The target is a CheW-like domain-containing protein from Gammaproteobacteria.

Target sequence: MSSQSLDCYIIPSEPKPILLPVECVAEVVAQPVIDKLEKAPAKWMQGHVNWKGQRLPVMSYAGLLGTASDGKERPDPHLVVLNPIPNAARKAYSSLLCFGDIKRVTVEPNLEFGAPPQGGDRRYVEAVIKLGDKEFVVPKLTALSVAFAYF

Starting binder: QETIEERIFEEFIREASGAASAAYAFYLLLRFQKRMADAGLSVNSETFSKALLALLLYFSEEEEEEEEEEEEEEEEEEARRRRRRR

Predicted structure:
Amino acid sequence: MSSQSLDCYIIPSEPKPILLPVECVAEVVAQPVIDKLEKAPAKWMQGHVNWKGQRLPVMSYAGLLGTASDGKERPDPHLVVLNPIPNAARKAYSSLLCFGDIKRVTVEPNLEFGAPPQGGDRRYVEAVIKLGDKEFVVPKLTALSVAFAYF
Amino acid sequence: QETIEERIFEEFIREASGAASAAYAFYLLLRFQKRMADAGLSVNSETFSKALLALLLYFSEEEEEEEEEEEEEEEEEEARRRRRRR
């Protein structure tokens, strides 16, 4: 019998929460201290963080999709540290910034898919997954690795 | 002539062998299922079993690492037990 389960994090994002298998995430860090970029070329480039002796880029996924709210300070920041992304040109840790509670859910392996995001930047979306009446966005991790290379 | 299903499965195998990590096993299975769905294909039980079998090859590599760690813990525990018996 396999000890593997399809455990996922639900990570707050806009316009829909992110769903990622827990094995993709190295750590969830509350109240991160982010060294913000002085001249960020894009809203999705949040800055860097020191994590376990390493300097990691910090990205806004909603910013990449073009769905992030402009200029608002948001409460309850969390850092989602991603394990090195498979088939990436750079095999390094990276991170996402989110606001709000991160939840854990167990999902059946035989997934049900929803429609692609309308009008958003589909390059960064692997899938939309339905769990009951709710929809979740799975990031395309290899596309994120390309975006991370711009930091 | 290579079918669309065969092409999608070949991509999955290439990605699984290249990543070689349980950390992304479920993510890769998700991607495989999504590509099948996008092509209008259902993932039948035989195809799903083949995908799981491919992942098991990479899990066995990780199980070997975990087994080595467990053996080290057992050796440490036995050493501690021997010291207590003396």

Every structure and every change in binding described here is computed, not measured.

The first variant carries K34M, in the binder's second helix, where Lys34 lies against the target's Phe113 and Ala127. The mutation is predicted to impair binding severely. No reliable bound arrangement emerges. Methionine keeps a long, flexible chain, so what is missed may be lysine's charged tip.

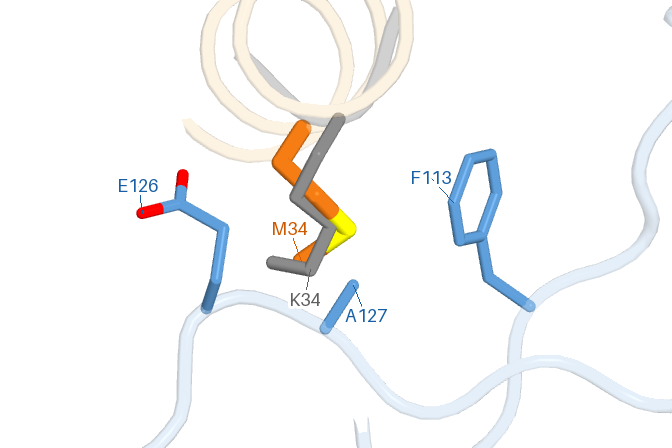
K34M beside target Phe113, Glu126 and Ala127, with the old side chain gray, the new one orange and target residues blue. In every panel, a dashed line is a polar contact in that particular model; the text counts only contacts that most of the models share.

R31Q and Q33V come together on the same helix. Binder Arg31 forms a salt bridge with target Glu126, while binder Gln33 hydrogen-bonds to the target backbone at Pro109 and Leu111 and touches Phe113. The calculation strongly disfavors the pair. The binder cannot be placed with confidence; both mutations remove polar interactions, but this variant alone cannot divide the blame.

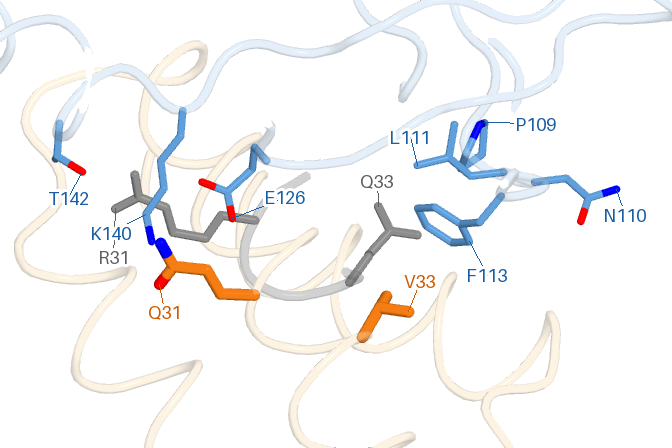
R31Q and Q33V with target Pro109, Leu111, Phe113 and Glu126.

Next, Q33Y changes that glutamine again, alongside F26M, where binder Phe26 rests on target Leu6, Pro21 and Glu23. Predicted binding is essentially unchanged, and the starting design remains the current lead. Met26 keeps the same partners, while Tyr33 gives up the backbone hydrogen bonds and lies against target Leu111 and Phe113. Packing may compensate for the lost bonds.

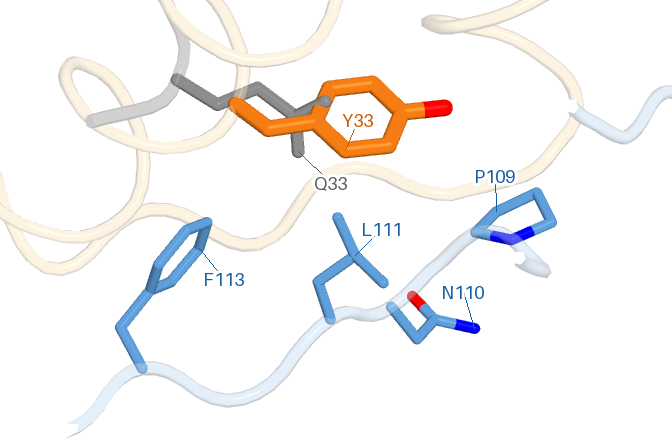
Q33Y with target Pro109, Asn110, Leu111 and Phe113.

E15R reverses a charge in the binder's first helix, where Glu15 has no steady contact with the target. This variant is a poorer predicted binder. Its placement is uncertain, and direct contacts do not explain the result.

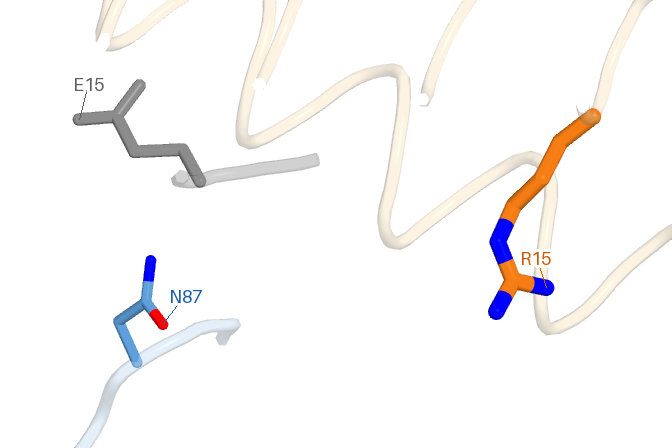
E15R near target Asn87, with the variant overlaid on the earlier pose.

A37Y enlarges a second-helix alanine that touches target Phe113. The modelled interface neither improves nor deteriorates appreciably, so the mutation is not kept. Tyr37 meets the same phenylalanine, suggesting that there is room for a ring but little to gain from one.

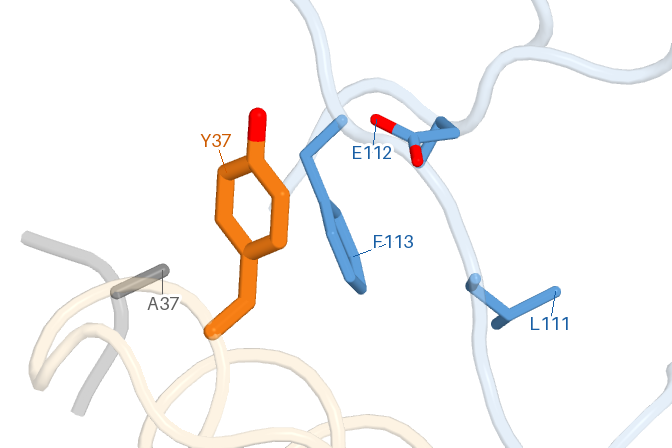
A37Y with target Leu111, Glu112 and Phe113.

Q33V now appears alone, replacing the glutamine that bonds to the target backbone at Pro109 and Leu111. It is inferior by the score, with no dependable pose. Short, branched valine probably supplies neither glutamine's hydrogen bonds nor tyrosine's broad packing surface. The loss is smaller than with R31Q included, which suggests that changing binder Arg31 adds a cost of its own.

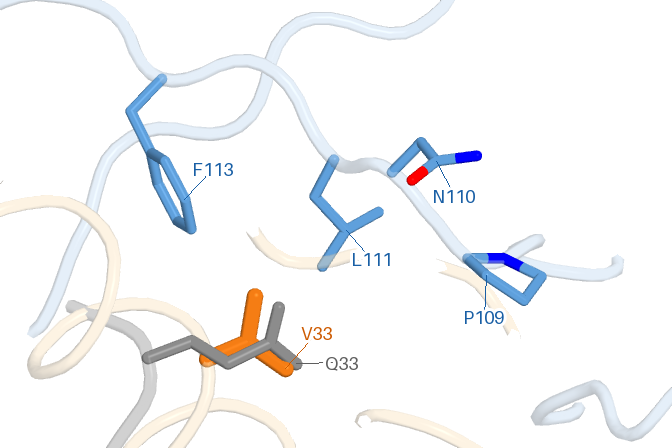
Q33V with target Pro109, Asn110, Leu111 and Phe113.

K34Q puts a neutral amide in place of the binder lysine lying on target Phe113 and Ala127. The result is a much poorer predicted binder, whose position on the target is unresolved. Neither a nonpolar nor a neutral polar chain substitutes for lysine. This points to its positive charge, although no salt bridge is modelled for it.

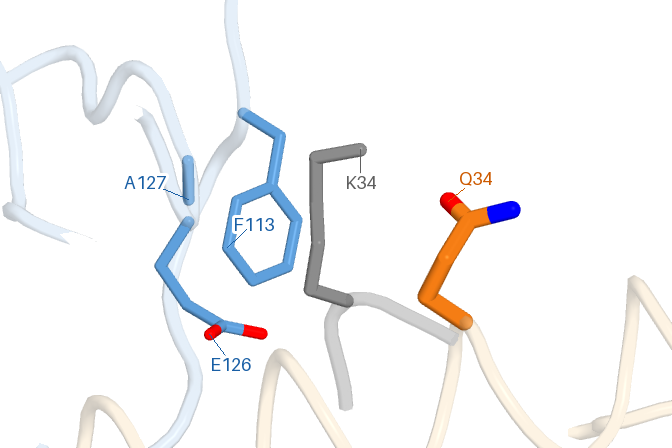
K34Q overlaid on the earlier pose, with target Phe113, Glu126 and Ala127.

Y27F removes a hydroxyl from the second helix. Binder Tyr27 sits among target Pro21, Cys24, Val138 and Leu141, and hydrogen-bonds to Glu126 and to the backbone of Pro139 and Leu141. The mutation is disfavored by the calculation, and no trustworthy complex results. Because the ring is retained, the hydroxyl's bonds are the likely loss; such bonds can fix a ring's orientation in a nonpolar site.

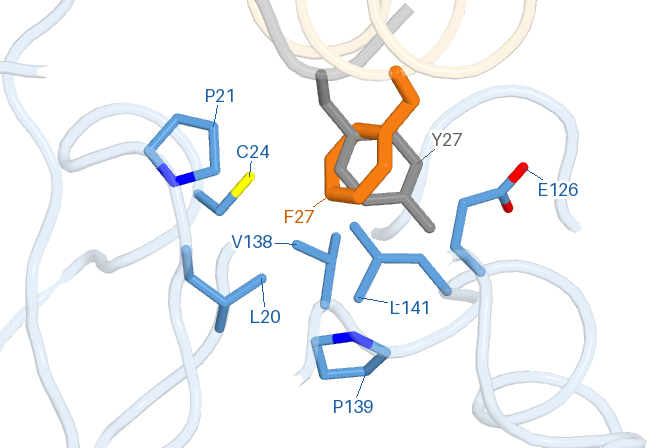
Y27F among target Pro21, Cys24, Glu126, Val138, Pro139 and Leu141.

In the binder's third helix, F48L replaces a phenylalanine resting on target Pro109. It is predicted to improve binding, and this variant becomes the current lead. Leu48 touches both Pro109 and Asn110 of the target, and binder Tyr27 gains packing against target Glu126. The smaller side chain may let the helices settle more snugly.

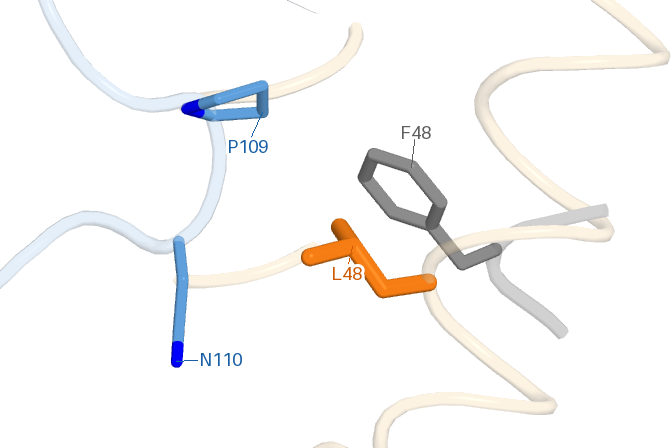
F48L with target Pro109 and Asn110.

L48A trims that new leucine, which contacts target Pro109 and Asn110, to a methyl group. The modelled interface deteriorates sharply. Ala48 still reaches both partners, but binder Leu30 loses target Ile129. Position 48 seems to need some bulk, perhaps to support the neighboring helix.

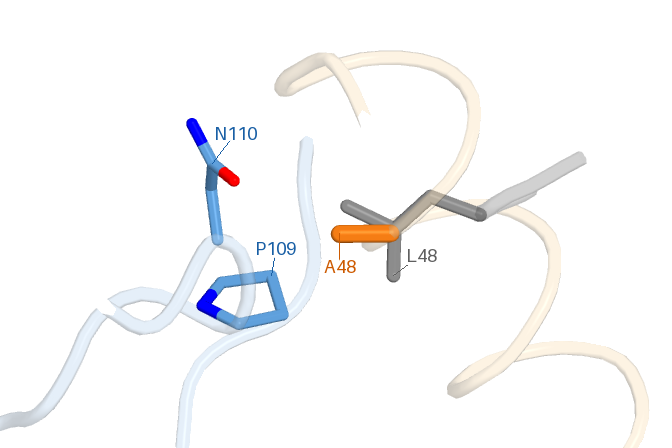
L48A with target Pro109 and Asn110.

L48N exchanges the same leucine, beside target Pro109 and Asn110, for a polar residue of similar size. This is predicted to impair binding, so leucine stays. Asn48 only grazes Asn110. Taken together, the substitutions here suggest a preference for a medium-sized, nonpolar side chain.

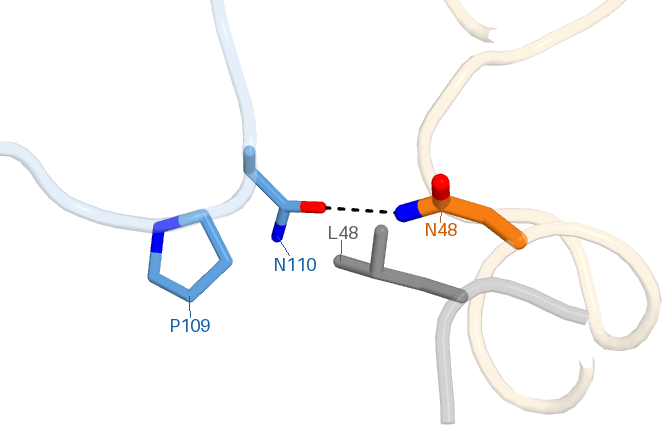
L48N with target Pro109 and Asn110.

F26I and Y27N replace adjacent aromatic residues. In the current lead, Phe26 contacts target Leu6, Cys8, Pro21 and Val138, while Tyr27 contacts target Pro21, Glu126, Val138 and Leu141 and bonds to the Pro139 backbone. By the score, the variant is far inferior, and it lacks a credible binding pose. Shorter side chains probably leave this surface poorly covered, though their separate effects are unknown.

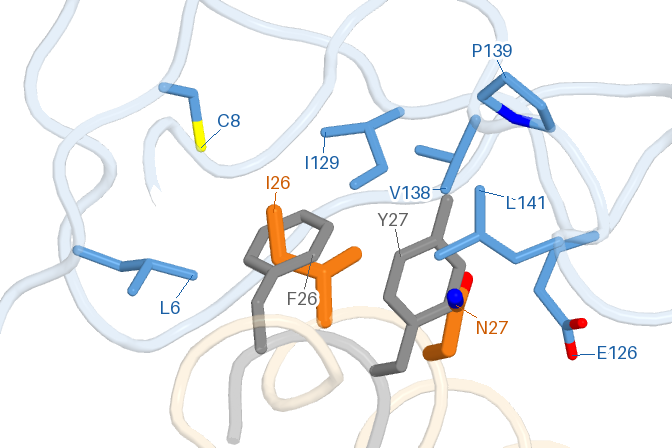
F26I and Y27N with target Leu6, Cys8, Glu126, Val138, Pro139 and Leu141.

R31K alters the binder's salt-bridge partner for target Glu126, and the accompanying L52Q replaces a third-helix leucine touching target Gln4 and Pro109. The calculation shows no real preference, and neither is carried forward. Lys31 touches Glu126 without the salt bridge, while Gln52 hydrogen-bonds to Gln4. Both may be tolerated, or their effects may cancel.

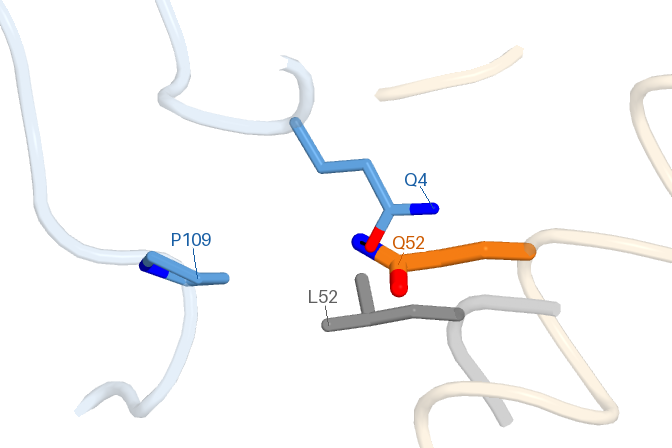
L52Q with target Gln4 and Pro109.

L30Y changes a second-helix leucine surrounded by target Leu111, Phe113, Ala127, Ile129 and Val138. It is predicted to impair binding greatly, and no convincing docked structure is found. Leucine probably fills this hydrophobic pocket already, leaving little room for a rigid ring with a polar tip.

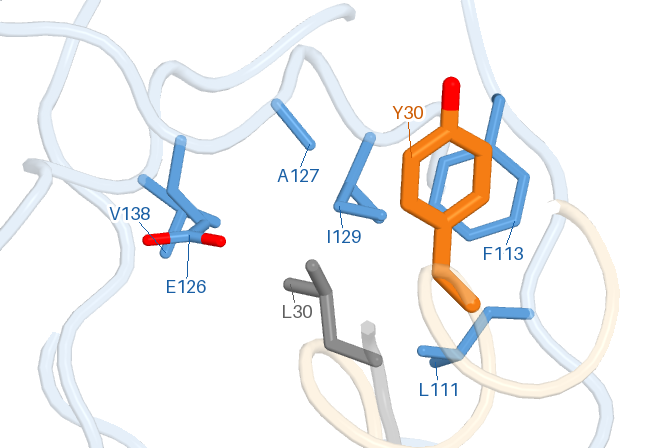
L30Y overlaid on the earlier pose, among target Leu111, Phe113, Ala127, Ile129 and Val138.

S21Q and A23F lie where a binder loop enters the second helix. Ser21 has no steady target partner, and Ala23 touches target Glu23. The modelled interface deteriorates. The binder shifts, and both new side chains merely brush target Asn87. Crowding by phenylalanine could explain the movement, but neither mutation is tested alone.

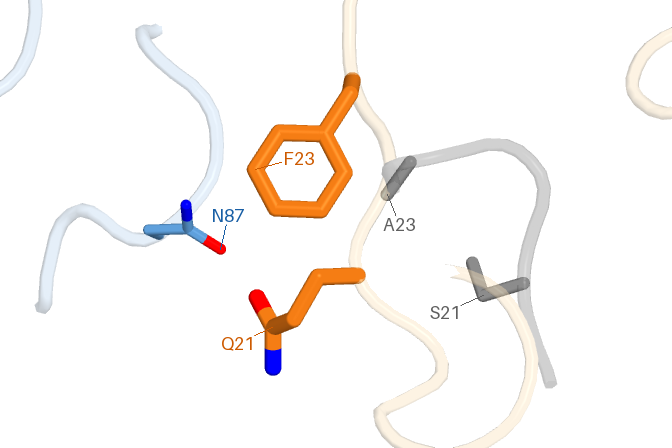
S21Q and A23F near target Asn87, with the old binder overlaid on the new pose.

S21N changes the same loop serine, together with Y24Q at a second-helix tyrosine that leans on target Pro86. This pair is favored by the calculation and joins F48L in the current lead. Asn21 makes no steady contact, and Gln24 still meets Pro86. Binder Ala22 gains target Glu23, while binder Leu48 loses target Pro109. These small changes do not clearly explain the gain, and neither mutation can be credited alone.

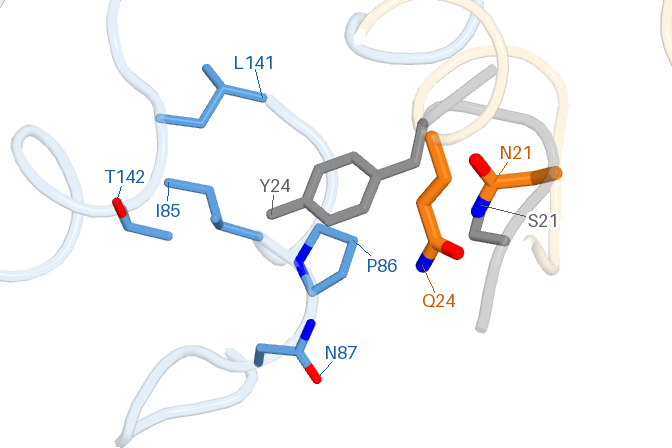
S21N and Y24Q with target Ile85, Pro86 and Asn87.

F59P places proline in the third helix, at a phenylalanine with no lasting target contact. Predicted binding stays about level, and the mutation is not adopted. Pro59 likewise has no steady partner, although binder Leu48 regains target Pro109. Proline usually disturbs helices, but this position may be too peripheral for that to matter.

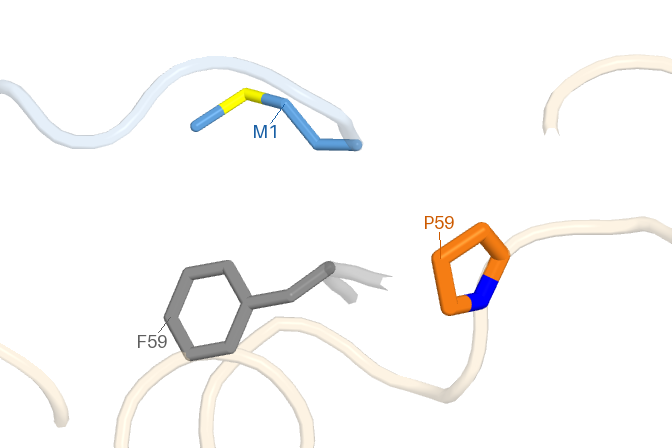
F59P near target Met1, with the old binder overlaid on the new pose.

The best design overall carries S21N, Y24Q and F48L. It is a far better predicted binder than the starting design, with a confidently modelled interface.

Final binder: QETIEERIFEEFIREASGAANAAQAFYLLLRFQKRMADAGLSVNSETLSKALLALLLYFSEEEEEEEEEEEEEEEEEEARRRRRRR

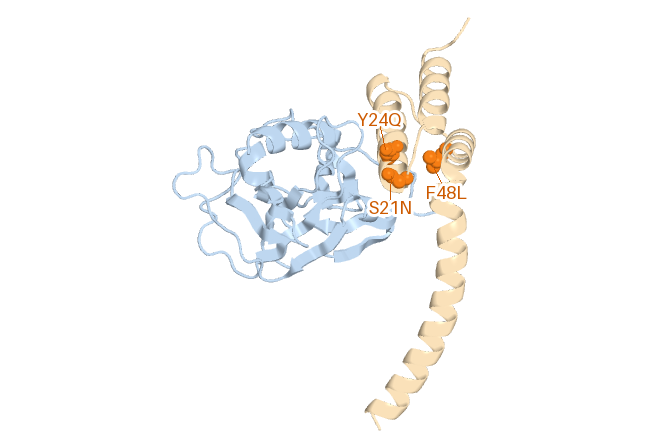
The final complex, with the target pale blue, the binder pale orange and the side chains that differ from the start as orange spheres.

The predictions favor a binder whose second helix carries the interface. They favor leucine at position 30, in the target pocket lined by Leu111, Phe113, Ala127, Ile129 and Val138, and tyrosine at 27, with its hydroxyl reaching the target's Pro139 backbone. Binder position 26 suits a sizeable nonpolar residue against target Leu6 and Pro21. Long, positive side chains appear preferred at 31, beside target Glu126, and at 34, over target Phe113 and Ala127. At 33, glutamine bonds to the target backbone, and tyrosine is tolerated alongside F26M. On the third helix, leucine is the best residue tried at 48, near target Pro109 and Asn110, while around the start of the second helix Asn21 and Gln24 are favored as a pair.

The predictions argue against tyrosine at binder position 30, loss of the hydroxyl at 27, valine at 33, neutral replacements at 34, alanine or asparagine at 48, and arginine at 15. They also disfavor shrinking both aromatic residues at 26 and 27, or combining Gln21 with Phe23.